# Fitting a minibinder to a Streptomyces DUF952 protein

A surface that mixes exposed hydrocarbon with charged side chains poses a chemical problem. A binder can gain by covering the nonpolar patches, but it pays for each nearby charge that it shields from water without supplying a partner. The target here, a DUF952 domain-containing protein from Streptomyces, offers such a surface, with leucine, proline and tryptophan among acidic residues and arginines.

Target sequence: MIFHVVPLDDWLLAPDRPYSPRVLAEDGFIPCTADEQHALAVADTRFRAAVGPVMALMIDEQRLDARVRWEPAPLIYGRVNRSAVAGMLEVRRDAEGRALALALWS

Starting minibinder, 77 residues long: MSAREARFFGSGGNREIFRRFMRRFLRIISAAEDGEFDGEEAEELIEEIERFLATNNLSPEARRFFIAMLRFLRSLL

Co-folded model of the target and the binder:
Amino acid sequence: MIFHVVPLDDWLLAPDRPYSPRVLAEDGFIPCTADEQHALAVADTRFRAAVGPVMALMIDEQRLDARVRWEPAPLIYGRVNRSAVAGMLEVRRDAEGRALALALWS
Amino acid sequence: MSAREARFFGSGGNREIFRRFMRRFLRIISAAEDGEFDGEEAEELIEEIERFLATNNLSPEARRFFIAMLRFLRSLL
Repeated sequence: MIFHVVPLDDWLLAPDRPYSPRVLAEDGFIPCTADEQHALAVADTRFRAAVGPVMALMIDEQRLDARVRWEPAPLIYGRVNRSAVAGMLEVRRDAEGRALALALWS
Repeated sequence: MSAREARFFGSGGNREIFRRFMRRFLRIISAAEDGEFDGEEAEELIEEIERFLATNNLSPEARRFFIAMLRFLRSLL
């Protein structure tokens, strides 16, 4: 299981197509984390200003069409098929946007 | 719920409804890939989302989210 932090409304843009974030087009890969602790840290450092809900996608590598390379954190080299998402964790944030905890949505 | 999250969900009760709809949605699309698609389950979720949209004032962002989800579910039928 690998984790990707994303604003919910970005994940839900064009849900009938594979997930293709801007960072994939710009950098050639989608950055992920190996565990929840590092995902929470990413949310705390990179997503404080996000307006809507911030999620950590739980991505099953065995269901993922794109290749994953570990450098040393997992990087997805392609779009994420929606069926590869095994669950979602909501990032619980305080009034300042600090990431406090992850709570399972599904 | 923070002020930023309230803008998206509209009310605290809507967060739990979003969570439940998302759980069912993810289950349905996973089952479809496994060849175990249940059209009745998809139709039930569509009806519940439509009823929710008709009876609740949502942010434009949340409304777009559910409309996109409905479009996807309908494409599976």

All structures and outcomes below are computed predictions that no experiment has verified. Each variant is made from the best design so far, called the baseline, and compared with it. Mutations are always in the binder.

## Helix 4 and helix 1

Does A68S give this binder better affinity for the target than the starting design has?

Prediction: No, poorer affinity. Binder Ala68, on helix 4, rests against target Pro15, and with serine the model cannot place the binder reliably. A hydroxyl may suit this nonpolar spot poorly, or serine may weaken the helix. Alanine stays.

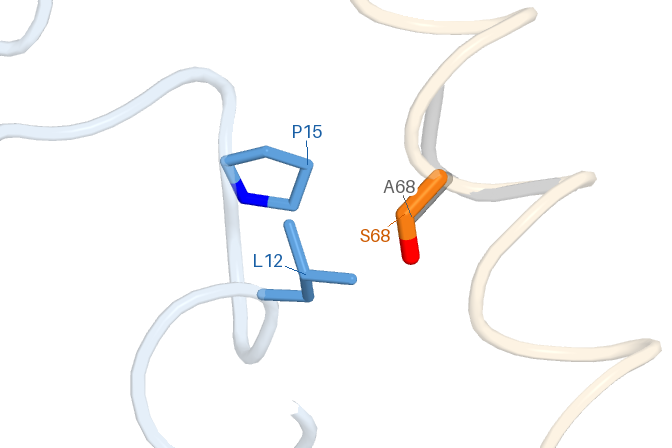
A68S laid onto the earlier design's pose, with the old side chain gray, the new one orange, and target Leu12 and Pro15 blue. Here and below, any dashes link polar atoms that lie close in one sampled model; a bond that most other predictions lack is treated as absent in the text.

What is the call on E61P: keep, cut, or indifferent?

Prediction: Indifferent; binding is flat. Neither glutamate nor proline at this helix 4 position holds a lasting contact with the target. Proline often disturbs helices, but no such cost is apparent here. The baseline retains Glu61.

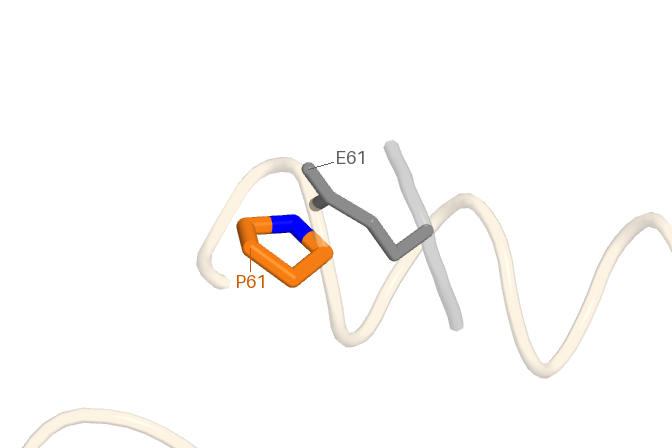
E61P, with no target residue near enough to be drawn.

Is this a worse binder than the baseline after F9Y/F65I?

Prediction: No, it binds better. On binder helix 1, Phe9 only grazes target Pro53, whereas Tyr9 lies against target Pro53, Glu90 and Trp105 and hydrogen bonds to Glu90. On helix 4, Ile65 keeps the old phenylalanine's contact with target Leu12 and adds Leu8 and Asp9. Binder Ser2 also gains a hydrogen bond to the backbone of target Arg93.

Tyrosine's hydroxyl is a natural partner for a carboxylate, and isoleucine may fit beside the leucines better than a flat ring, but their contributions cannot be separated. Both enter the baseline.

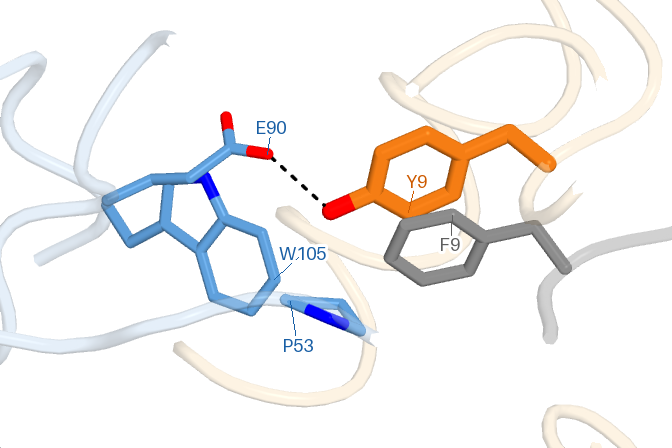
F9Y beside target Pro53, Glu90 and Trp105.

## Helix 2 and the contacts on either side

Would the F8V/L26Y variant bind the target better or worse than the baseline?

Prediction: Far worse. Binder Phe8, on helix 1, covers target Gly52 and Pro53, while Leu26, on binder helix 2, meets target Met88. The variant has no dependable placement. Valine may be too short or tyrosine too bulky, and the pair is discarded.

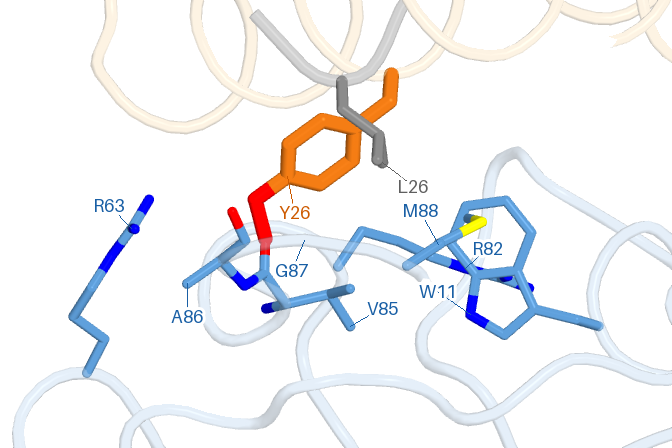
L26Y among target Trp11, Arg63, Arg82, Val85, Ala86, Gly87 and Met88.

Would L26E disrupt binding to the target?

Prediction: No, binding looks undisturbed. Binder Glu26 still meets target Met88, and also touches and hydrogen bonds to target Trp11. Glutamate's methylene groups may stand in for leucine while its carboxylate finds a partner. Elsewhere contacts are traded, with binder Met22 leaving target Met88 and gaining Leu12. The baseline keeps Leu26.

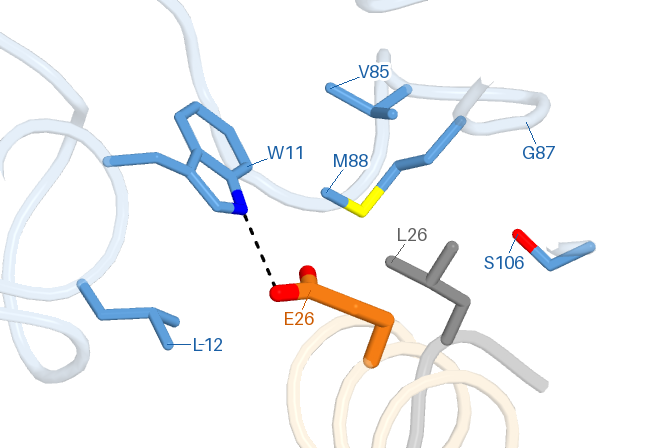
L26E with nearby target residues, including Trp11, Leu12 and Met88.

If I65M were the only difference from the baseline, would binding remain the same?

Prediction: No, it would decrease sharply. On helix 4, binder Met65 still reaches target Leu8 and Leu12 but loses Asp9. Binder Ser2 loses its hydrogen bond to target Arg93, although binder Arg71 gains a salt bridge to target Asp16. A flexible, unbranched chain may seat the helix differently from compact isoleucine, so Ile65 stays.

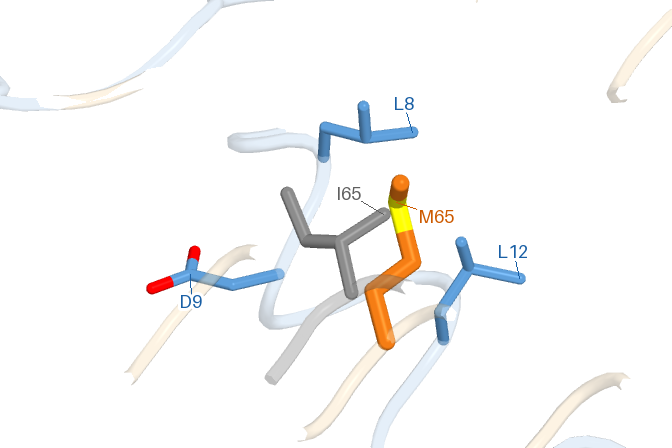
I65M beside target Leu8, Asp9 and Leu12.

Does E33K give better affinity than the baseline has?

Prediction: No, much poorer affinity. Binder Glu33, on helix 2, touches and hydrogen bonds to target Ser83, and the lysine variant yields no trustworthy complex. Lysine cannot accept a hydrogen bond as a carboxylate does, and its charge may be unwelcome near target Arg63 and Arg82. Glu33 is retained.

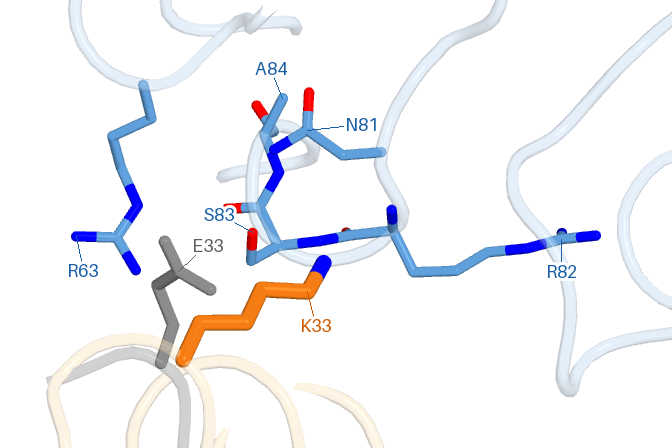
E33K laid onto the earlier design's pose, near target Arg63, Asn81, Arg82, Ser83 and Ala84.

How should we call M1R/F72L: keep, cut, or indifferent?

Prediction: Cut; binding worsens greatly. Met1, at the binder's N-terminus, only brushes target Arg92, while binder Phe72, on helix 4, lies over target Pro15 and Asp16. Where the variant sits is uncertain. The new arginine may repel Arg92, or leucine may cover the proline less well than a ring does.

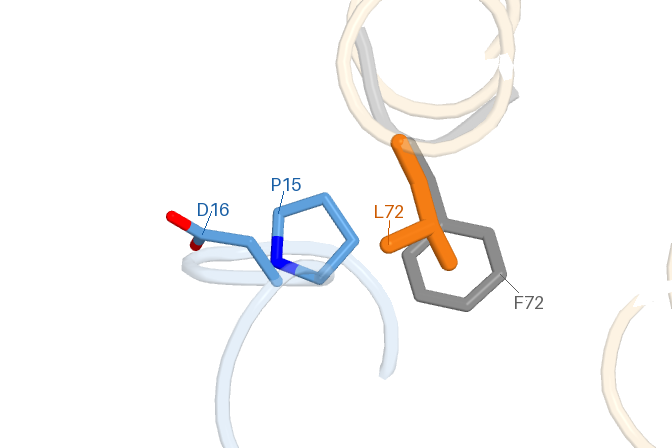
F72L beside target Pro15 and Asp16.

## Helix 2 from target Trp105 to Ser83

Does F18Y make this a worse binder than the baseline?

Prediction: Yes, it binds much worse. Binder Phe18 nestles against target Leu8 and Trp105. Tyr18 loses Leu8 and only skims Trp105, and binder Arg4 loses packing against target Arg93 and Gly97. The added hydroxyl probably lacks room or a partner in this nonpolar site, unlike that of binder Tyr9. Phenylalanine stays.

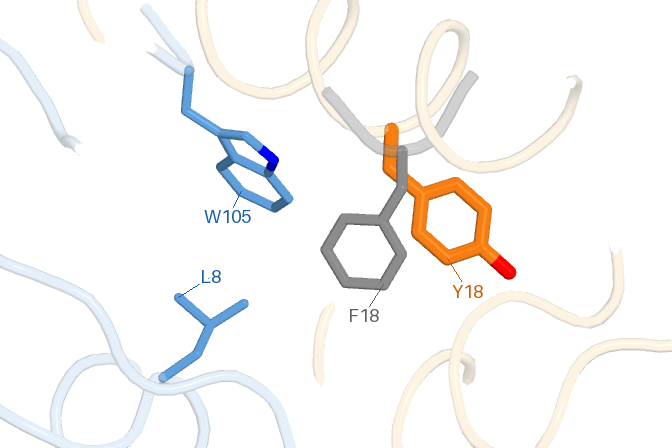
F18Y with target Leu8 and Trp105.

Would the R19K variant bind better or worse than the baseline?

Prediction: Better. Binder Arg19 leans on target Trp105 and hydrogen bonds to its backbone. Lys19 keeps the packing and the positive charge but gives up the bond, and binder Tyr9 loses contact with target Pro53. These contacts do not explain the gain. Lys19 joins the baseline.

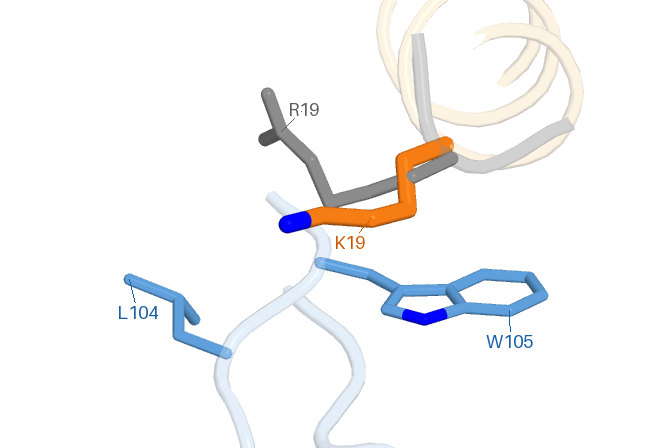
R19K next to target Leu104 and Trp105.

Would I29V disrupt binding?

Prediction: Yes, binding is weakened. Farther along helix 2, binder Ile29 touches target Arg82 and Ser83, while valine reaches only Arg82. Binder Phe25 and Leu26 also lose their contacts with target Leu12 and Trp11, respectively. Isoleucine's extra carbon seems to help this stretch sit snugly, and it is retained.

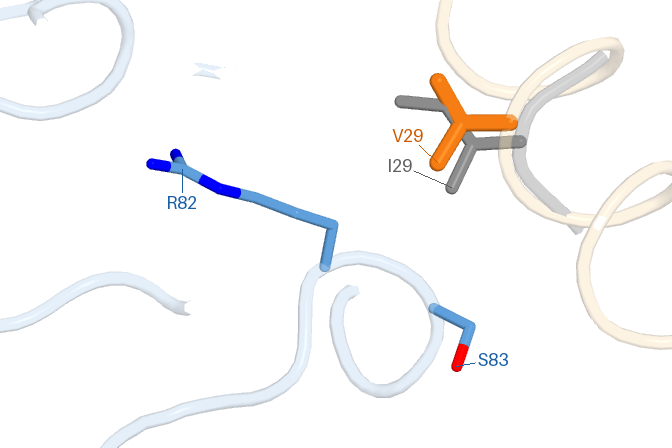
I29V beside target Arg82 and Ser83.

## The target's charged strand and neighboring loops

If R15E/K19L were the only change to the baseline, would binding remain the same?

Prediction: No, it would fall steeply. On helix 2, binder Arg15 forms a salt bridge with target Glu90 and lies against target Arg92 despite their like charge, while binder Lys19 rests on target Trp105. The model finds no convincing arrangement for the variant. Repulsion between the new glutamate and Glu90 is plausible, though leucine may contribute too. Neither is kept.

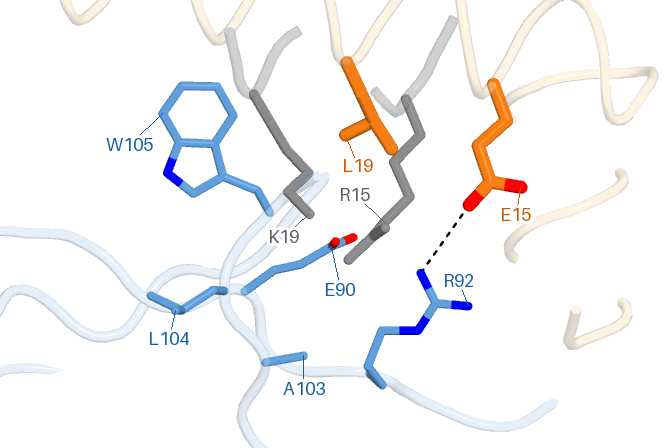
R15E/K19L near target Glu90, Arg92, Ala103, Leu104 and Trp105.

Does S2N/R15M improve on the baseline's affinity?

Prediction: No, affinity is far poorer. In the binder's N-terminal loop, Ser2 hydrogen bonds to the backbone of target Arg93 and touches Asp94, whereas Asn2 meets target Ala95 instead. Binder Met15 cannot form the salt bridge and makes no lasting contact. Binder Arg4 also exchanges its bonds to the target backbone at Ala50 and Ala95 for one at Arg93. Either mutation could upset this polar network, and both are dropped.

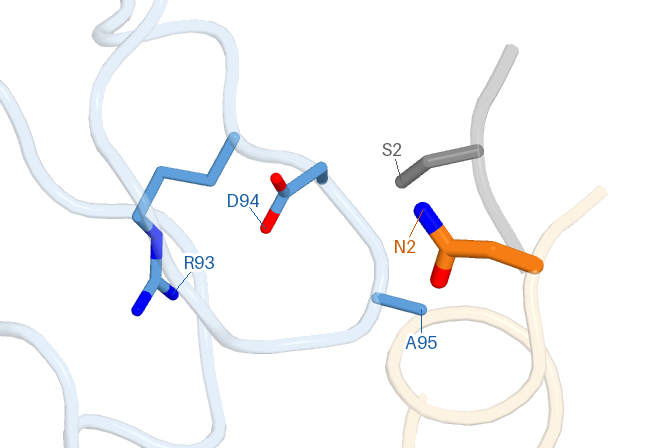
S2N beside target Arg93, Asp94 and Ala95.

Keep, cut, or indifferent: which fits R15Y/E61D?

Prediction: Cut; binding worsens markedly. Binder Tyr15 hydrogen bonds to target Glu90 but cannot pair with its charge. On helix 4, binder Glu61 touches target Val51 in the current baseline, and the shorter Asp61 scarcely reaches it. Binder Glu5 also loses a salt bridge to target Arg92. The repeated setbacks suggest that Arg15 matters, although each replacement comes with a second mutation.

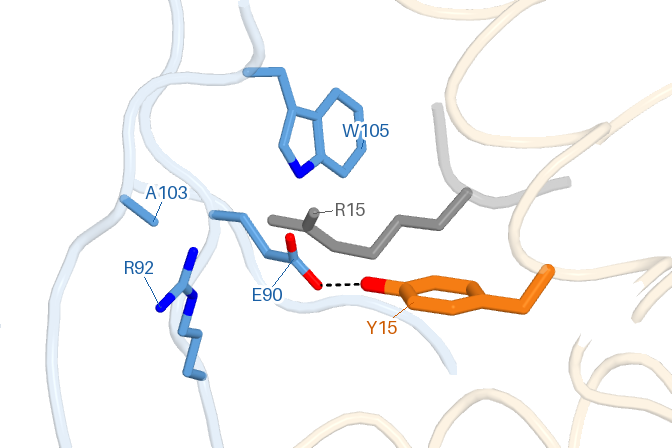
R15Y with target Glu90, Arg92, Ala103 and Trp105.

Is the binder worse than the baseline after F8T?

Prediction: Yes, it binds worse. Binder Phe8 spreads over target Gly52 and Pro53, whereas Thr8 finds no stable partner. The binder shifts, its Ser2 and Arg4 losing bonds to the target backbone as its Glu33 gains contact with target Asp16 and Arg17. A broad ring on this loop probably helps hold helix 1 in place. Phe8 stays.

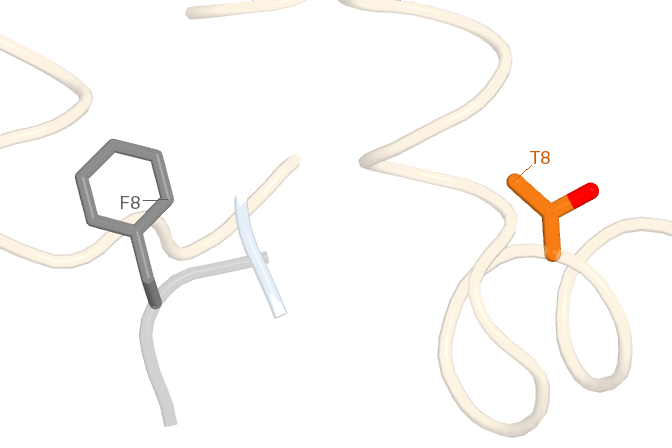
F8T with the old binder laid onto the new pose and no target residue near enough to be drawn.

## Around target Trp105, Leu8 and Leu12

Would R23L/A68L bind the target better or worse than the baseline?

Prediction: Better. On helix 2, binder Arg23 touches target Ser106, and Leu23 adds target Trp105, a suitable surface for a nonpolar chain. On helix 4, binder Ala68 now only grazes target Leu12 and Pro15, and Leu68 grazes just Leu12. Other contacts rearrange, with binder Glu33 gaining target Asn81. The new tryptophan contact is a possible explanation, but neither mutation is tested alone. Both are carried forward.

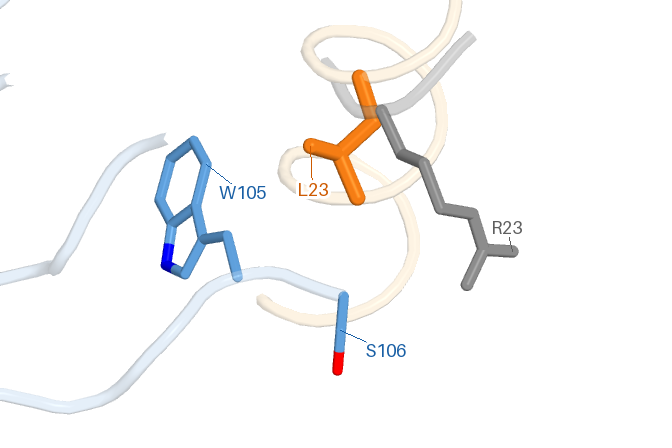
R23L beside target Trp105 and Ser106.

Would E5R/I65K disrupt binding to the target?

Prediction: Yes, binding is severely disrupted. Binder Glu5, on helix 1, sits near the like charge of target Glu90, but forms a salt bridge with target Arg92 and bonds to the backbone of Arg93. Binder Ile65 rests against target Leu8 and Asp9. The variant cannot be positioned with confidence. Arginine may repel Arg92, and lysine may bring charge too close to the leucine. The baseline is unchanged.

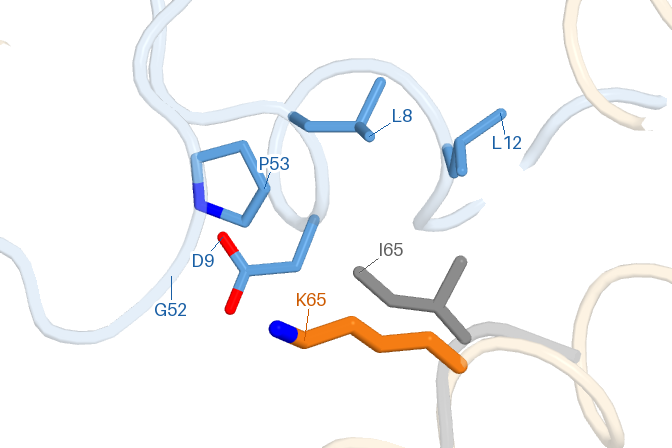
I65K laid onto the earlier design's pose, near target Leu8, Asp9, Leu12, Gly52 and Pro53.

With F25H as the only difference from the baseline, would binding remain the same?

Prediction: No, it would increase. On helix 2, binder Phe25 presses against target Leu12, which His25 only brushes, while binder Ile29 gains contact with target Pro15. The smaller, more polar ring may let the helix settle differently, though the contacts offer only a partial explanation. His25 enters the baseline.

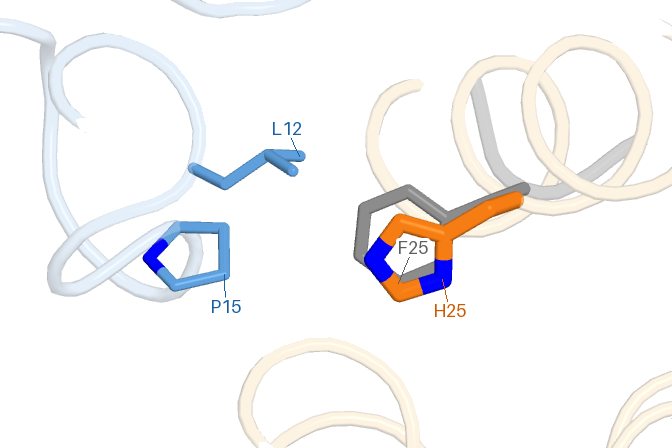
F25H with target Leu12 and Pro15.

Does M22V give the binder better affinity than the baseline has?

Prediction: Yes, better affinity. Binder Met22, on helix 2, touches target Leu8, Leu12 and Trp105, and Val22 keeps Leu8 and Trp105. Contacts alone do not account for the gain, but compact valine may fit more easily and has less flexibility to lose on binding. Val22 is adopted.

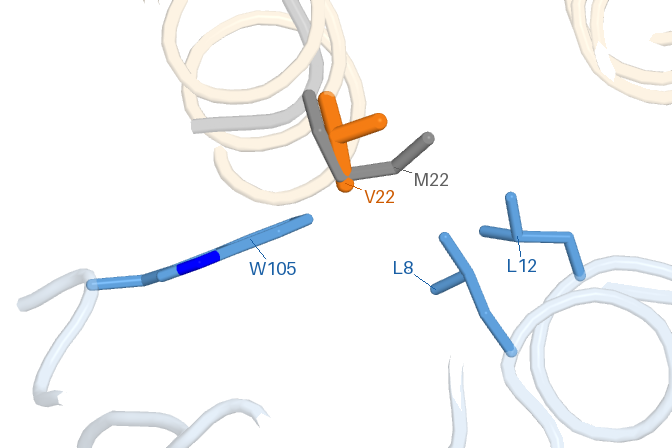
M22V among target Leu8, Leu12 and Trp105.

## The interface as a whole

The best design carries F9Y/R19K/M22V/R23L/F25H/F65I/A68L. It is predicted to bind far better than the starting design, and its interface is modelled with confidence.

Final sequence: MSAREARFYGSGGNREIFKRFVLRHLRIISAAEDGEFDGEEAEELIEEIERFLATNNLSPEARRIFILMLRFLRSLL

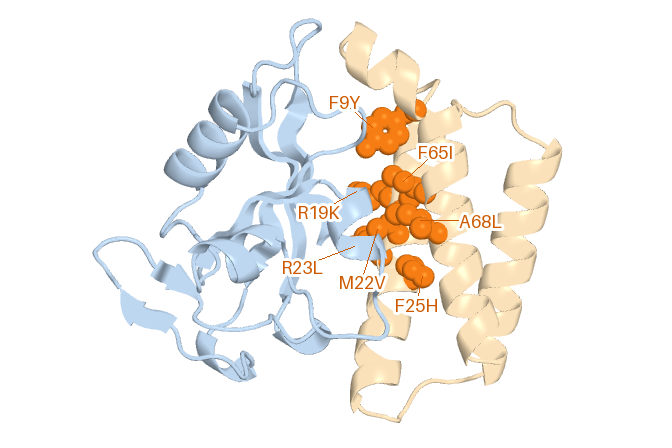
The final complex, with the target pale blue, the binder pale orange, and side chains that differ from the start as orange spheres.

The predictions favor a closely fitted nonpolar center. Binder Phe18 and Val22 cover target Leu8 and Trp105, while binder Lys19 and Leu23 lay their chains along the same tryptophan. Around this center, they favor branched isoleucines at binder positions 29 and 65 and an aromatic ring at position 8, over target Gly52 and Pro53. Binder Phe72 on target Pro15 may serve similarly, though it is never changed alone.

At the edges, the predictions favor matched polar partners: binder Tyr9 and Arg15 for target Glu90, binder Glu5 for target Arg92, and binder Glu33 for target Ser83, with binder Ser2 and Arg4 bonding to the target backbone. Of these, only Glu33 is tested by a single mutation. There is more latitude at binder position 25, where histidine is preferred to phenylalanine, and at position 26, which tolerates glutamate.

For predicted affinity, the binder changes to avoid are adding a hydroxyl at position 18 or 68, shrinking position 8 or 29, placing methionine at 65, and reversing the charge at 33. The paired mutations also advise, less firmly, against giving up the charges at positions 5 and 15.